Side-chain changes in an antibody Fv against a KOW domain-containing protein

The target, a KOW domain-containing protein from Oxalobacteraceae: MKKDPIGPGSTVKFDSEDGPQTGTVHEIKTDLTNGAKVALVRVAGTLSGAPWRVPVNDLTHAEAA

The starting antibody Fv: VH: EVQLVQSGAEVKKPGESLKISCKGSGYSFTDSFIGWVRQMPGKGLEWMGYIQVGTSRTRYSEKFKVQVTISADKSISTAYLQWSSLKASDTAMYYCARSPYGPVPEPFDVVWGQGTLVTVSS VL: DIVMTQTPLSLSVTPGQPASISCRSSQSLVDEYVKRALHWYLQKPGQSPQLLIYEISNRASGVPDRFSGSGSGTDFTLKISRVEAEDVGVYYCMQPPTTPATFGQGTKVEIK

Predicted complex (target, then binder):
Amino acid sequence: MKKDPIGPGSTVKFDSEDGPQTGTVHEIKTDLTNGAKVALVRVAGTLSGAPWRVPVNDLTHAEAA
Amino acid sequence: EVQLVQSGAEVKKPGESLKISCKGSGYSFTDSFIGWVRQMPGKGLEWMGYIQVGTSRTRYSEKFKVQVTISADKSISTAYLQWSSLKASDTAMYYCARSPYGPVPEPFDVVWGQGTLVTVSS
Amino acid sequence: DIVMTQTPLSLSVTPGQPASISCRSSQSLVDEYVKRALHWYLQKPGQSPQLLIYEISNRASGVPDRFSGSGSGTDFTLKISRVEAEDVGVYYCMQPPTTPATFGQGTKVEIK
Repeated sequence: MKKDPIGPGSTVKFDSEDGPQTGTVHEIKTDLTNGAKVALVRVAGTLSGAPWRVPVNDLTHAEAA
Repeated sequence: EVQLVQSGAEVKKPGESLKISCKGSGYSFTDSFIGWVRQMPGKGLEWMGYIQVGTSRTRYSEKFKVQVTISADKSISTAYLQWSSLKASDTAMYYCARSPYGPVPEPFDVVWGQGTLVTVSS
Repeated sequence: DIVMTQTPLSLSVTPGQPASISCRSSQSLVDEYVKRALHWYLQKPGQSPQLLIYEISNRASGVPDRFSGSGSGTDFTLKISRVEAEDVGVYYCMQPPTTPATFGQGTKVEIK
């Protein structure tokens, strides 16, 4: 089960300044200035529905609840 | 408004240490990548490395890996580029650049500092 | 490291005339989940670099439509349809890495 890398469609969790968050990865991009991989994560309850930009290294798989 | 303000120009001698700074304002500093770029006199841009501020994870270009240290102090919203022993070949302009992450609703943007000129000569 | 090669290294252009800058990468900038996009930066005289084009063809905020980018694989092009005086400076292509990020050598654009 440990062979499912995080990618589009993954349910993930991460820490933020607003506390722990859970969401679904929409897309993976590269940061414009440094090449770090950045996920666009859709988090329920975010105003406007805008995705969160989260460094992939900060993500872990989350269980569906 | 998002800004990066770098420390002032430095005139140093070979063998001296130096730590230059890049202070951010107008954004969450911890939700940032801060990168450093060197520009030698009359030359192009060279990417040196970056720090992911929230985790303190750093990544360096192989060319710069043992030559400099990149760090940050979250409590004062400041990133640093540091040499333990300067060489004349370190004479250059040094820029910092910030990329945000987190819930950023507007078009993504990159902010650059104004540059710090470092002159190393005997 | 991925090497980015720009041509020409210098352009002298009559105002109102077009300019074209080429950037070639030493390996493809595309992978399965992540486009390793190609970006263009402009450094005007005495200024910090500024983002001009991101992800091959998207203009950054405030960039006039006379700037356009194109390309795929290893070959990329920046075009200026009508060069103006404020367009002088050094243009760099940049790839966000696999690692590390790398810039082309730069193309200096001057007005004749």

The site centres on target Ile28 to Val38, where two strands flank a loop carrying Asp31, Leu32, Thr33 and Asn34. It also takes in target Trp52, Arg53, Pro55, Asn57 and Asp58, along with Glu17 on another loop. Binder residues are marked VH or VL, and numbering runs sequentially along each chain. Every structure here, and every gain, loss or tie, is a computational estimate and not a measurement. Each round is compared with the current lead, initially the starting design.

Is VH Y50E/R57S an upgrade?

Prediction: No, a downgrade. In the current lead, VH Tyr50 rests against target Asn34, while VH Arg57 forms a salt bridge with target Asp58 and hydrogen-bonds to the backbone of target Asn57. The variant has no reliable pose, but giving up both an aromatic surface and a charge pair in CDR-H2 plausibly explains the drop.

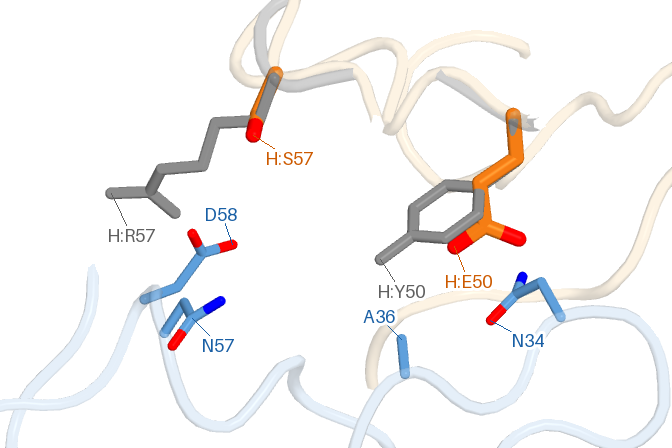
VH Y50E/R57S is laid onto the earlier design's pose, with old side chains gray, new ones orange, and target Asn34, Ala36, Asn57 and Asp58 blue. Throughout, dashed lines are the polar contacts of just the one model drawn; some don't hold up in repeat predictions, and the text doesn't count them.

Does VH Y50L/S99A make the Fv bind the target better?

Prediction: No, it is expected to bind worse. VH Ser99 in CDR-H3 hydrogen-bonds to target Asp31 and Thr33, and alanine has no hydroxyl to offer them. Leucine keeps VH position 50 hydrophobic but lacks the flat ring that meets target Asn34. The modelled complex is uncertain, and either loss could matter.

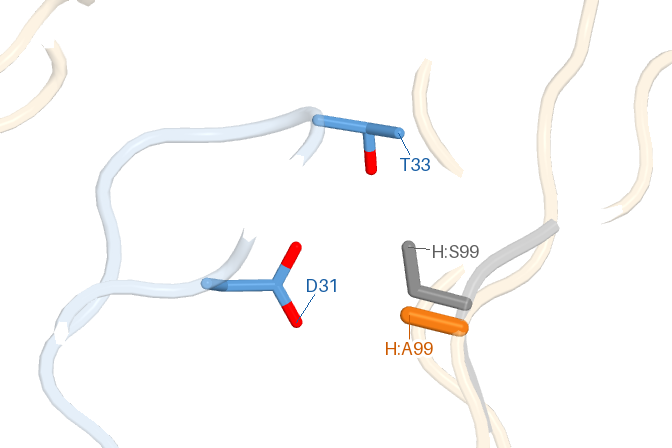
VH S99A is shown with target Asp31 and Thr33.

After VH Y50K/Q52R, how well does the Fv bind?

Prediction: Probably less well than before. VH Gln52 in CDR-H2 lies against target Pro55 and hydrogen-bonds to target Asp58. Arginine could in principle pair with that aspartate, but no dependable arrangement emerges. Losing the VH Tyr50 ring, or placing new positive charges close together, may be the cost.

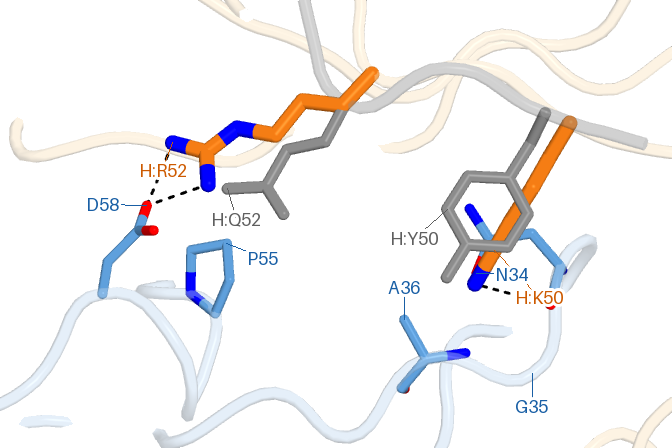
VH Y50K/Q52R appears with target Asn34, Ala36, Pro55 and Asp58.

Is VH Y101R/P105I an upgrade?

Prediction: No, a downgrade. In CDR-H3, VH Tyr101 lies against target Arg53 and Pro55, whereas VH Pro105 has no consistent partner. The variant cannot be placed with confidence. The new arginine might repel target Arg53, and removing the proline might loosen the loop.

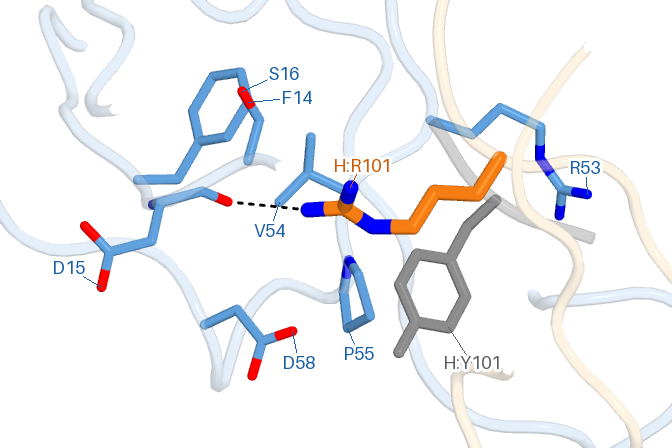
VH Y101R is shown among target residues including Arg53, Val54, Pro55 and Asp58.

Does VH F33K/Y50M improve binding?

Prediction: No, computed binding goes down. VH Phe33 in CDR-H1 nestles among target Asp31, Ala36, Val38 and Pro55. That patch is mostly nonpolar and probably suits lysine poorly, despite the aspartate. The VH Tyr50 ring goes too, and the variant's own contacts remain unresolved.

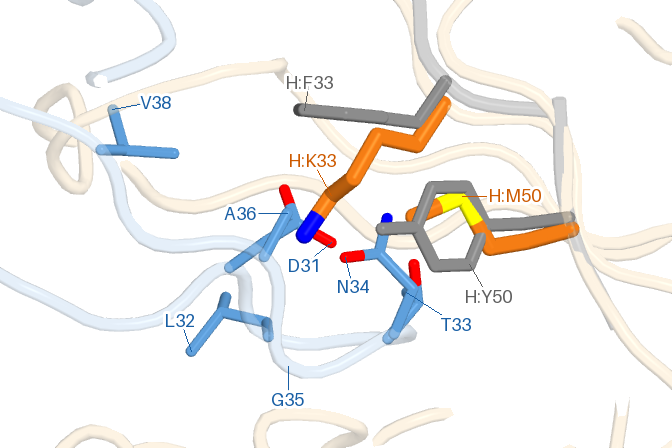
VH F33K/Y50M is laid onto the earlier design's pose, beside target Asp31 to Ala36 and Val38.

After VL D31N/P96Y, how well does the Fv bind?

Prediction: Probably less well than before. VL Asp31 in CDR-L1 makes a salt bridge with target Lys37, which neutral asparagine cannot keep. VL Pro96 in CDR-L3 sits against target Thr30, where tyrosine may be too bulky. With no trustworthy pose for the pair, both explanations stay tentative.

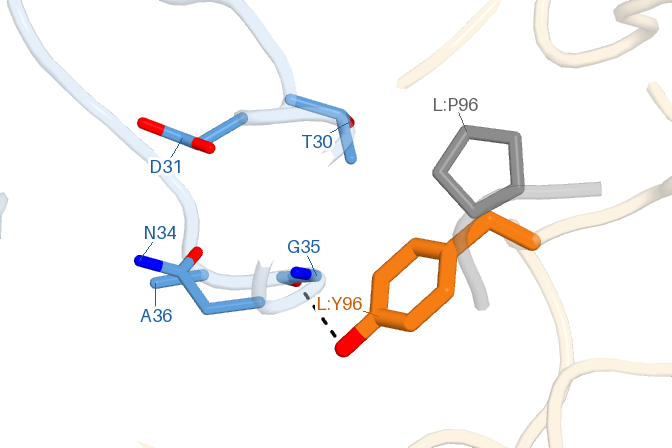
VL P96Y appears with target Thr30, Asp31 and Asn34 to Ala36.

Is VH Q52R/F108E an upgrade?

Prediction: No, more of a sidegrade. VH Phe108 in CDR-H3 lies against target Leu32 and Arg53, and glutamate trades that packing for a salt bridge to the arginine. VH Arg52 only grazes target Asp58, losing glutamine's hydrogen bond and its contact with target Pro55, while VH Tyr101 picks up target Val54. Gains and losses may cancel, and the current lead stays.

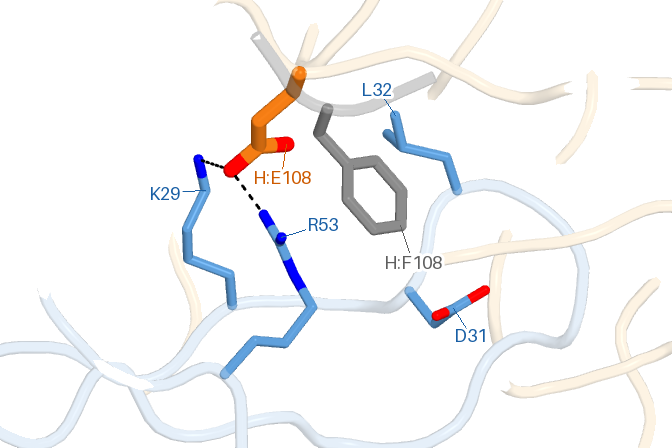
VH F108E is shown with target Lys29, Asp31, Leu32 and Arg53.

Does VH S99F with VL Y54F make the Fv bind better?

Prediction: No, it is expected to bind far worse, and it finds no convincing pose. Phenylalanine at VH position 99 removes the hydroxyl serving target Asp31 and Thr33 and probably crowds their loop. Framework VL Tyr54, which contacts target Leu32, keeps its ring, so that change looks milder, although it is not tested alone.

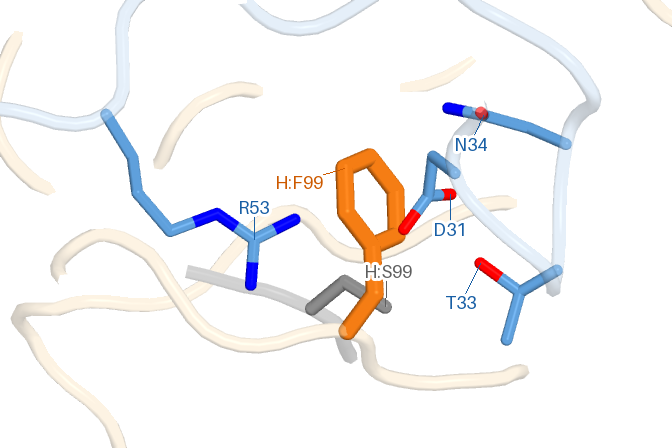
VH S99F appears with target Asp31, Thr33, Asn34 and Arg53.

After VH R57K/F108D, how well does the Fv bind?

Prediction: Probably about as well as before. VH Lys57 preserves the salt bridge to target Asp58, though not the hydrogen bond to the target Asn57 backbone. VH Asp108 hardly reaches target Leu32 and gives up the packing against target Arg53. An unfavorable approach between VH Asp31 and target Glu17 also disappears, perhaps offsetting these losses. Neither change is kept.

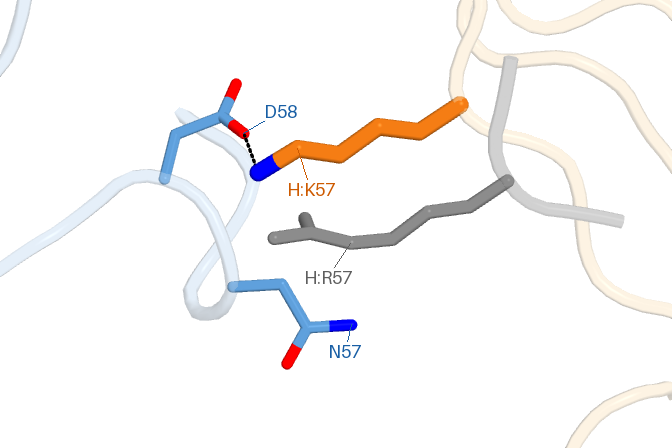
VH R57K is shown with target Asn57 and Asp58.

Is VH R57K with VL V34I an upgrade?

Prediction: No, a sidegrade. In CDR-L1, VL Ile34 retains valine's contacts with target Ile28 and Lys29 and extends to Thr30. This time VH Lys57 merely brushes target Asn57 and forms no salt bridge, suggesting that lysine is a less dependable partner than arginine. The extra packing may compensate, and the starting design remains the current lead.

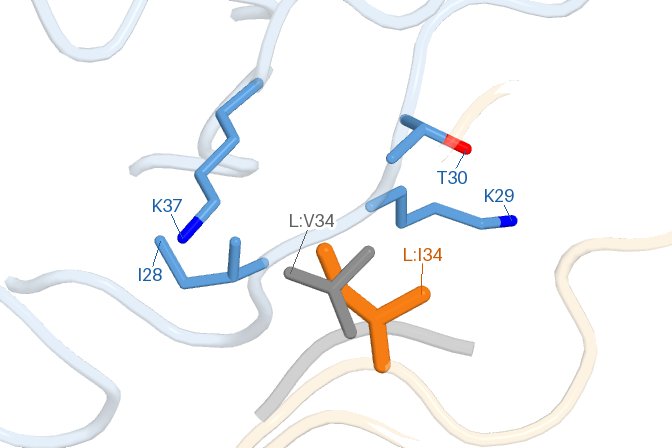
VL V34I appears with target Ile28, Lys29, Thr30 and Lys37.

Does VH S28N/P103R improve binding?

Prediction: Yes, computed binding goes up. VH Arg103 in CDR-H3 keeps proline's contact with target Trp52 and adds a salt bridge to target Asp18. VH position 28 in CDR-H1 only skims target Glu17 before and after, and VH Thr30 loses its hydrogen bond to that glutamate. The new charge pair is a plausible cause, but it is not isolated. Both changes enter the current lead.

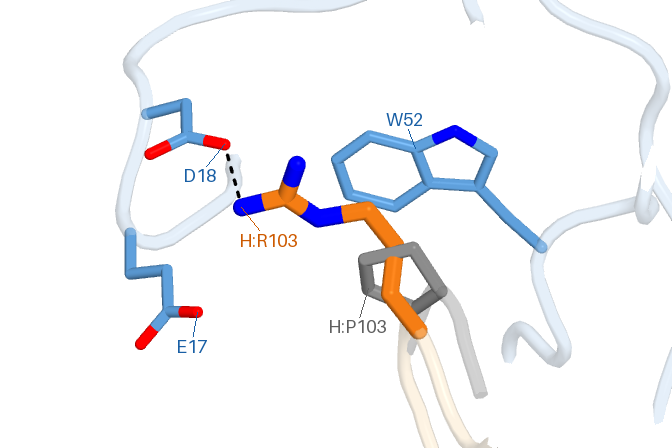
VH P103R is shown with target Glu17, Asp18 and Trp52.

After VH Y50N/R57T, how well does the Fv bind?

Prediction: Probably far less well than before. In the current lead, VH Tyr50 covers target Asn34 and Ala36, and VH Arg57 engages target Asn57 and Asp58. The shorter, neutral replacements yield no settled pose. As in the first round, removing the ring and the positive charge together seems to undermine CDR-H2.

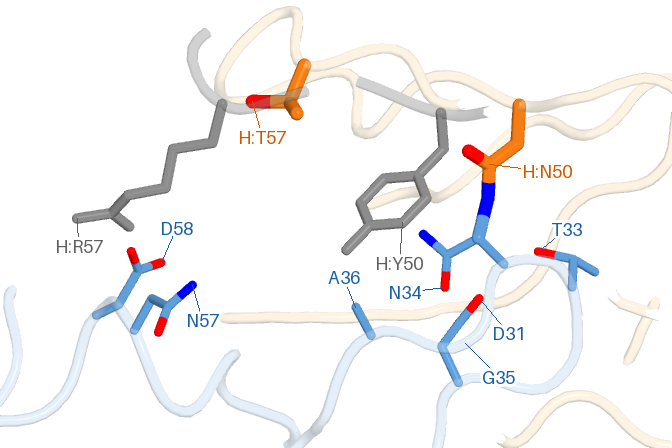
VH Y50N/R57T appears among target residues including Asn34, Ala36, Asn57 and Asp58.

Is VH Q52M/R103I an upgrade?

Prediction: No, a large downgrade. VH Gln52 hydrogen-bonds to target Asp58, and VH Arg103 pairs with target Asp18. Hydrophobic replacements might still lean on target Pro55 and Trp52, but cannot supply those polar interactions. This is an inference, since the variant's placement is unclear.

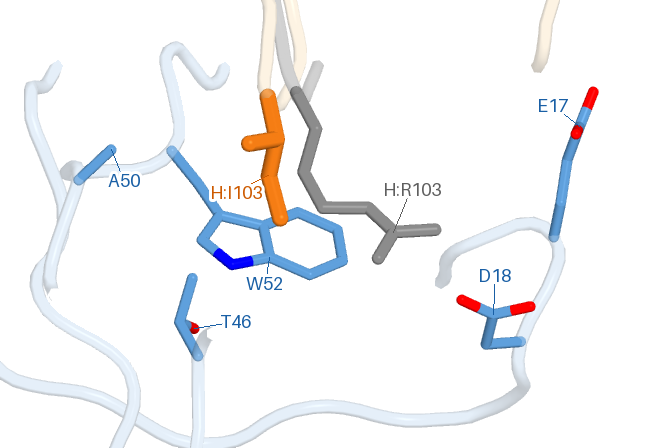
VH R103I is shown with target Glu17, Asp18, Thr46, Ala50 and Trp52.

Does VH F33Y/S99I make the Fv bind better?

Prediction: No, it is expected to bind far worse. VH Ser99 hydrogen-bonds to target Asp31 and fits against target Thr33, where branched, nonpolar isoleucine probably lacks room. Tyrosine adds only a hydroxyl to the VH Phe33 ring. No reliable complex is available, but the outcome echoes the earlier round with a bulky residue at VH position 99.

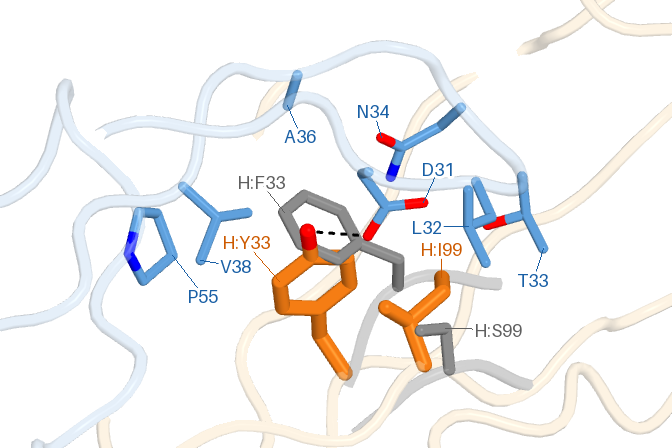
VH F33Y/S99I appears with target Asp31 to Asn34, Ala36, Val38 and Pro55.

After VH F33Y with VL E55Y, how well does the Fv bind?

Prediction: Probably better than before. VL Glu55 in CDR-L2 touches target Lys29 and forms a salt bridge with it. Tyrosine surrenders the charge pair but spreads across target Lys29, Thr30 and Leu32, hydrogen-bonding to the Thr30 backbone. VH Tyr33 holds target Asp31, Ala36 and Pro55 but loses Val38. Elsewhere, VL Tyr33 gains target Lys37 and VH Tyr50 loses target Ala36.

The broader VL contact may drive the gain, though the changes are not separated. Both are carried forward, and their success suggests that VH S99I is the main problem in the preceding round.

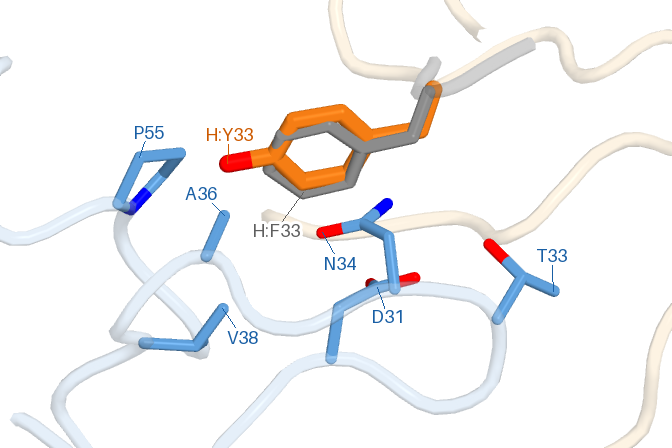
VH F33Y is shown among target residues including Asp31, Ala36, Val38 and Pro55.

Is VH Y101L/R103P an upgrade?

Prediction: Yes, an upgrade. VH Leu101 meets target Arg53 and Pro55 as tyrosine does. In the current lead, VH Arg103 no longer shows its salt bridge and simply rests on target Trp52, a contact the restored proline preserves. VH Thr30 regains its hydrogen bond to target Glu17 and also packs against it, while VL Tyr41 loses its bond to the target Leu32 backbone. The contacts at the changed positions do not explain the gain, though proline may steady the loop. This variant becomes the current lead.

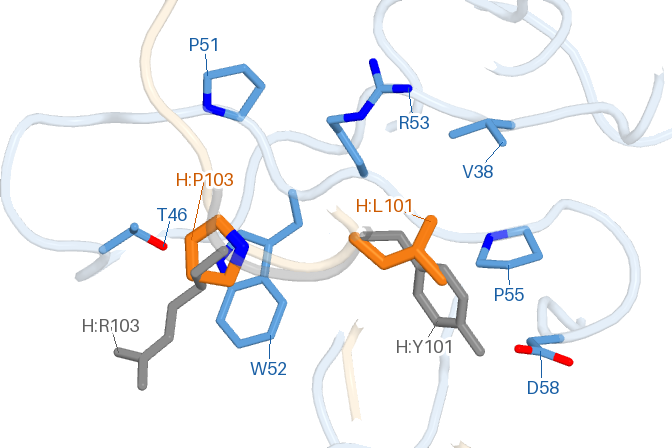
VH Y101L/R103P appears among target residues including Trp52, Arg53 and Pro55.

Does VH F108D with VL P97L improve binding?

Prediction: No, computed binding falls sharply. VH Asp108 abandons phenylalanine's packing against target Leu32 and Arg53, retaining just a faint touch on the leucine. VL Pro97 has no regular target partner, and its replacement only grazes target Thr30 and Lys37. VH Ser99 loses its packing with target Thr33, and VH Pro100 its backbone hydrogen bond to target Arg53. New contacts from VH Trp47 to target Thr33 and Asn34, and from VH Tyr50 to target Ala36, apparently cannot compensate.

Because VH F108D also appears in a neutral round, the damage may come from reshaping CDR-L3 or from the different background. Neither change is kept.

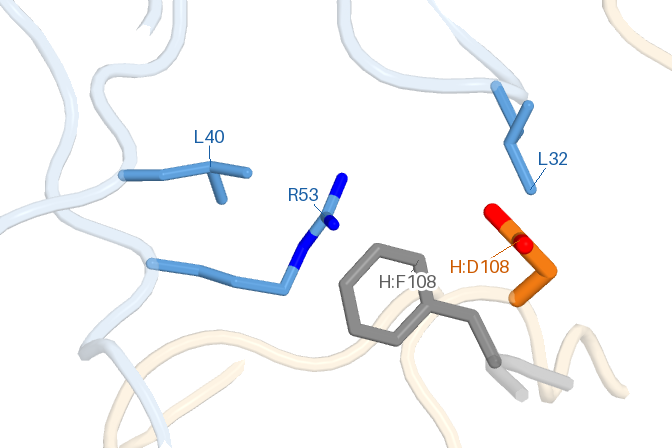
VH F108D is shown with target Leu32, Leu40 and Arg53.

The best design overall: VH: EVQLVQSGAEVKKPGESLKISCKGSGYNFTDSYIGWVRQMPGKGLEWMGYIQVGTSRTRYSEKFKVQVTISADKSISTAYLQWSSLKASDTAMYYCARSPLGPVPEPFDVVWGQGTLVTVSS VL: DIVMTQTPLSLSVTPGQPASISCRSSQSLVDEYVKRALHWYLQKPGQSPQLLIYYISNRASGVPDRFSGSGSGTDFTLKISRVEAEDVGVYYCMQPPTTPATFGQGTKVEIK

It carries VH S28N/F33Y/Y101L and VL E55Y, with VH position 103 back at proline. It is predicted to bind far better than the start, with a confidently modelled interface.

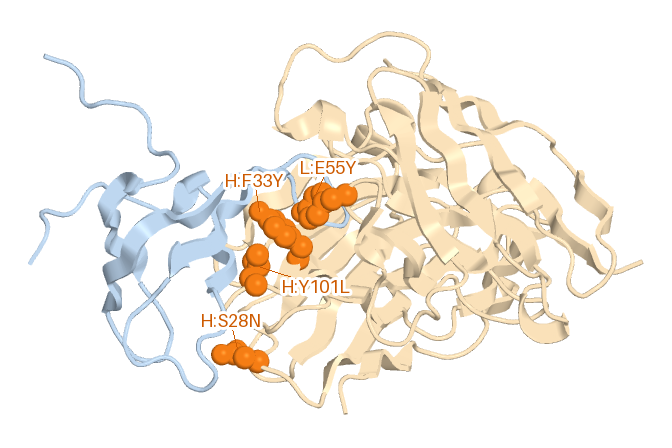
The whole final complex shows the target in pale blue and the binder in pale orange, with side chains that differ from the start as orange spheres.

What does this target want from a binder?

The predictions favor aromatic and nonpolar side chains around the target's Lys29 to Ala36 stretch. VH Phe108 and Val110 join VL His39, Tyr54 and Tyr55 around target Leu32. VH Tyr33 and Tyr50 cover target Asp31, Asn34 and Ala36, and small, polar VH Ser99 hydrogen-bonds to the aspartate. Along target Trp52 to Pro55, the best design uses nonpolar VH Leu101 and Pro103, with VH Gly102 bonding backbone to backbone.

They also favor polar partners for the surrounding charges: VH Gln52 and Arg57 for target Asp58, VL Asp31 for target Lys37, and VH Asn28 and Thr30 for target Glu17.

Since every round pairs its changes, warnings about single positions are inferences. The clearest are to avoid bulk at VH position 99 and to keep VH Tyr50, as every variant replacing it fares worse. More tentatively, the predictions disfavor positive charge at VH positions 33 and 101, loss of the positive charge at VH position 57, and replacement of VL Pro96 or Pro97.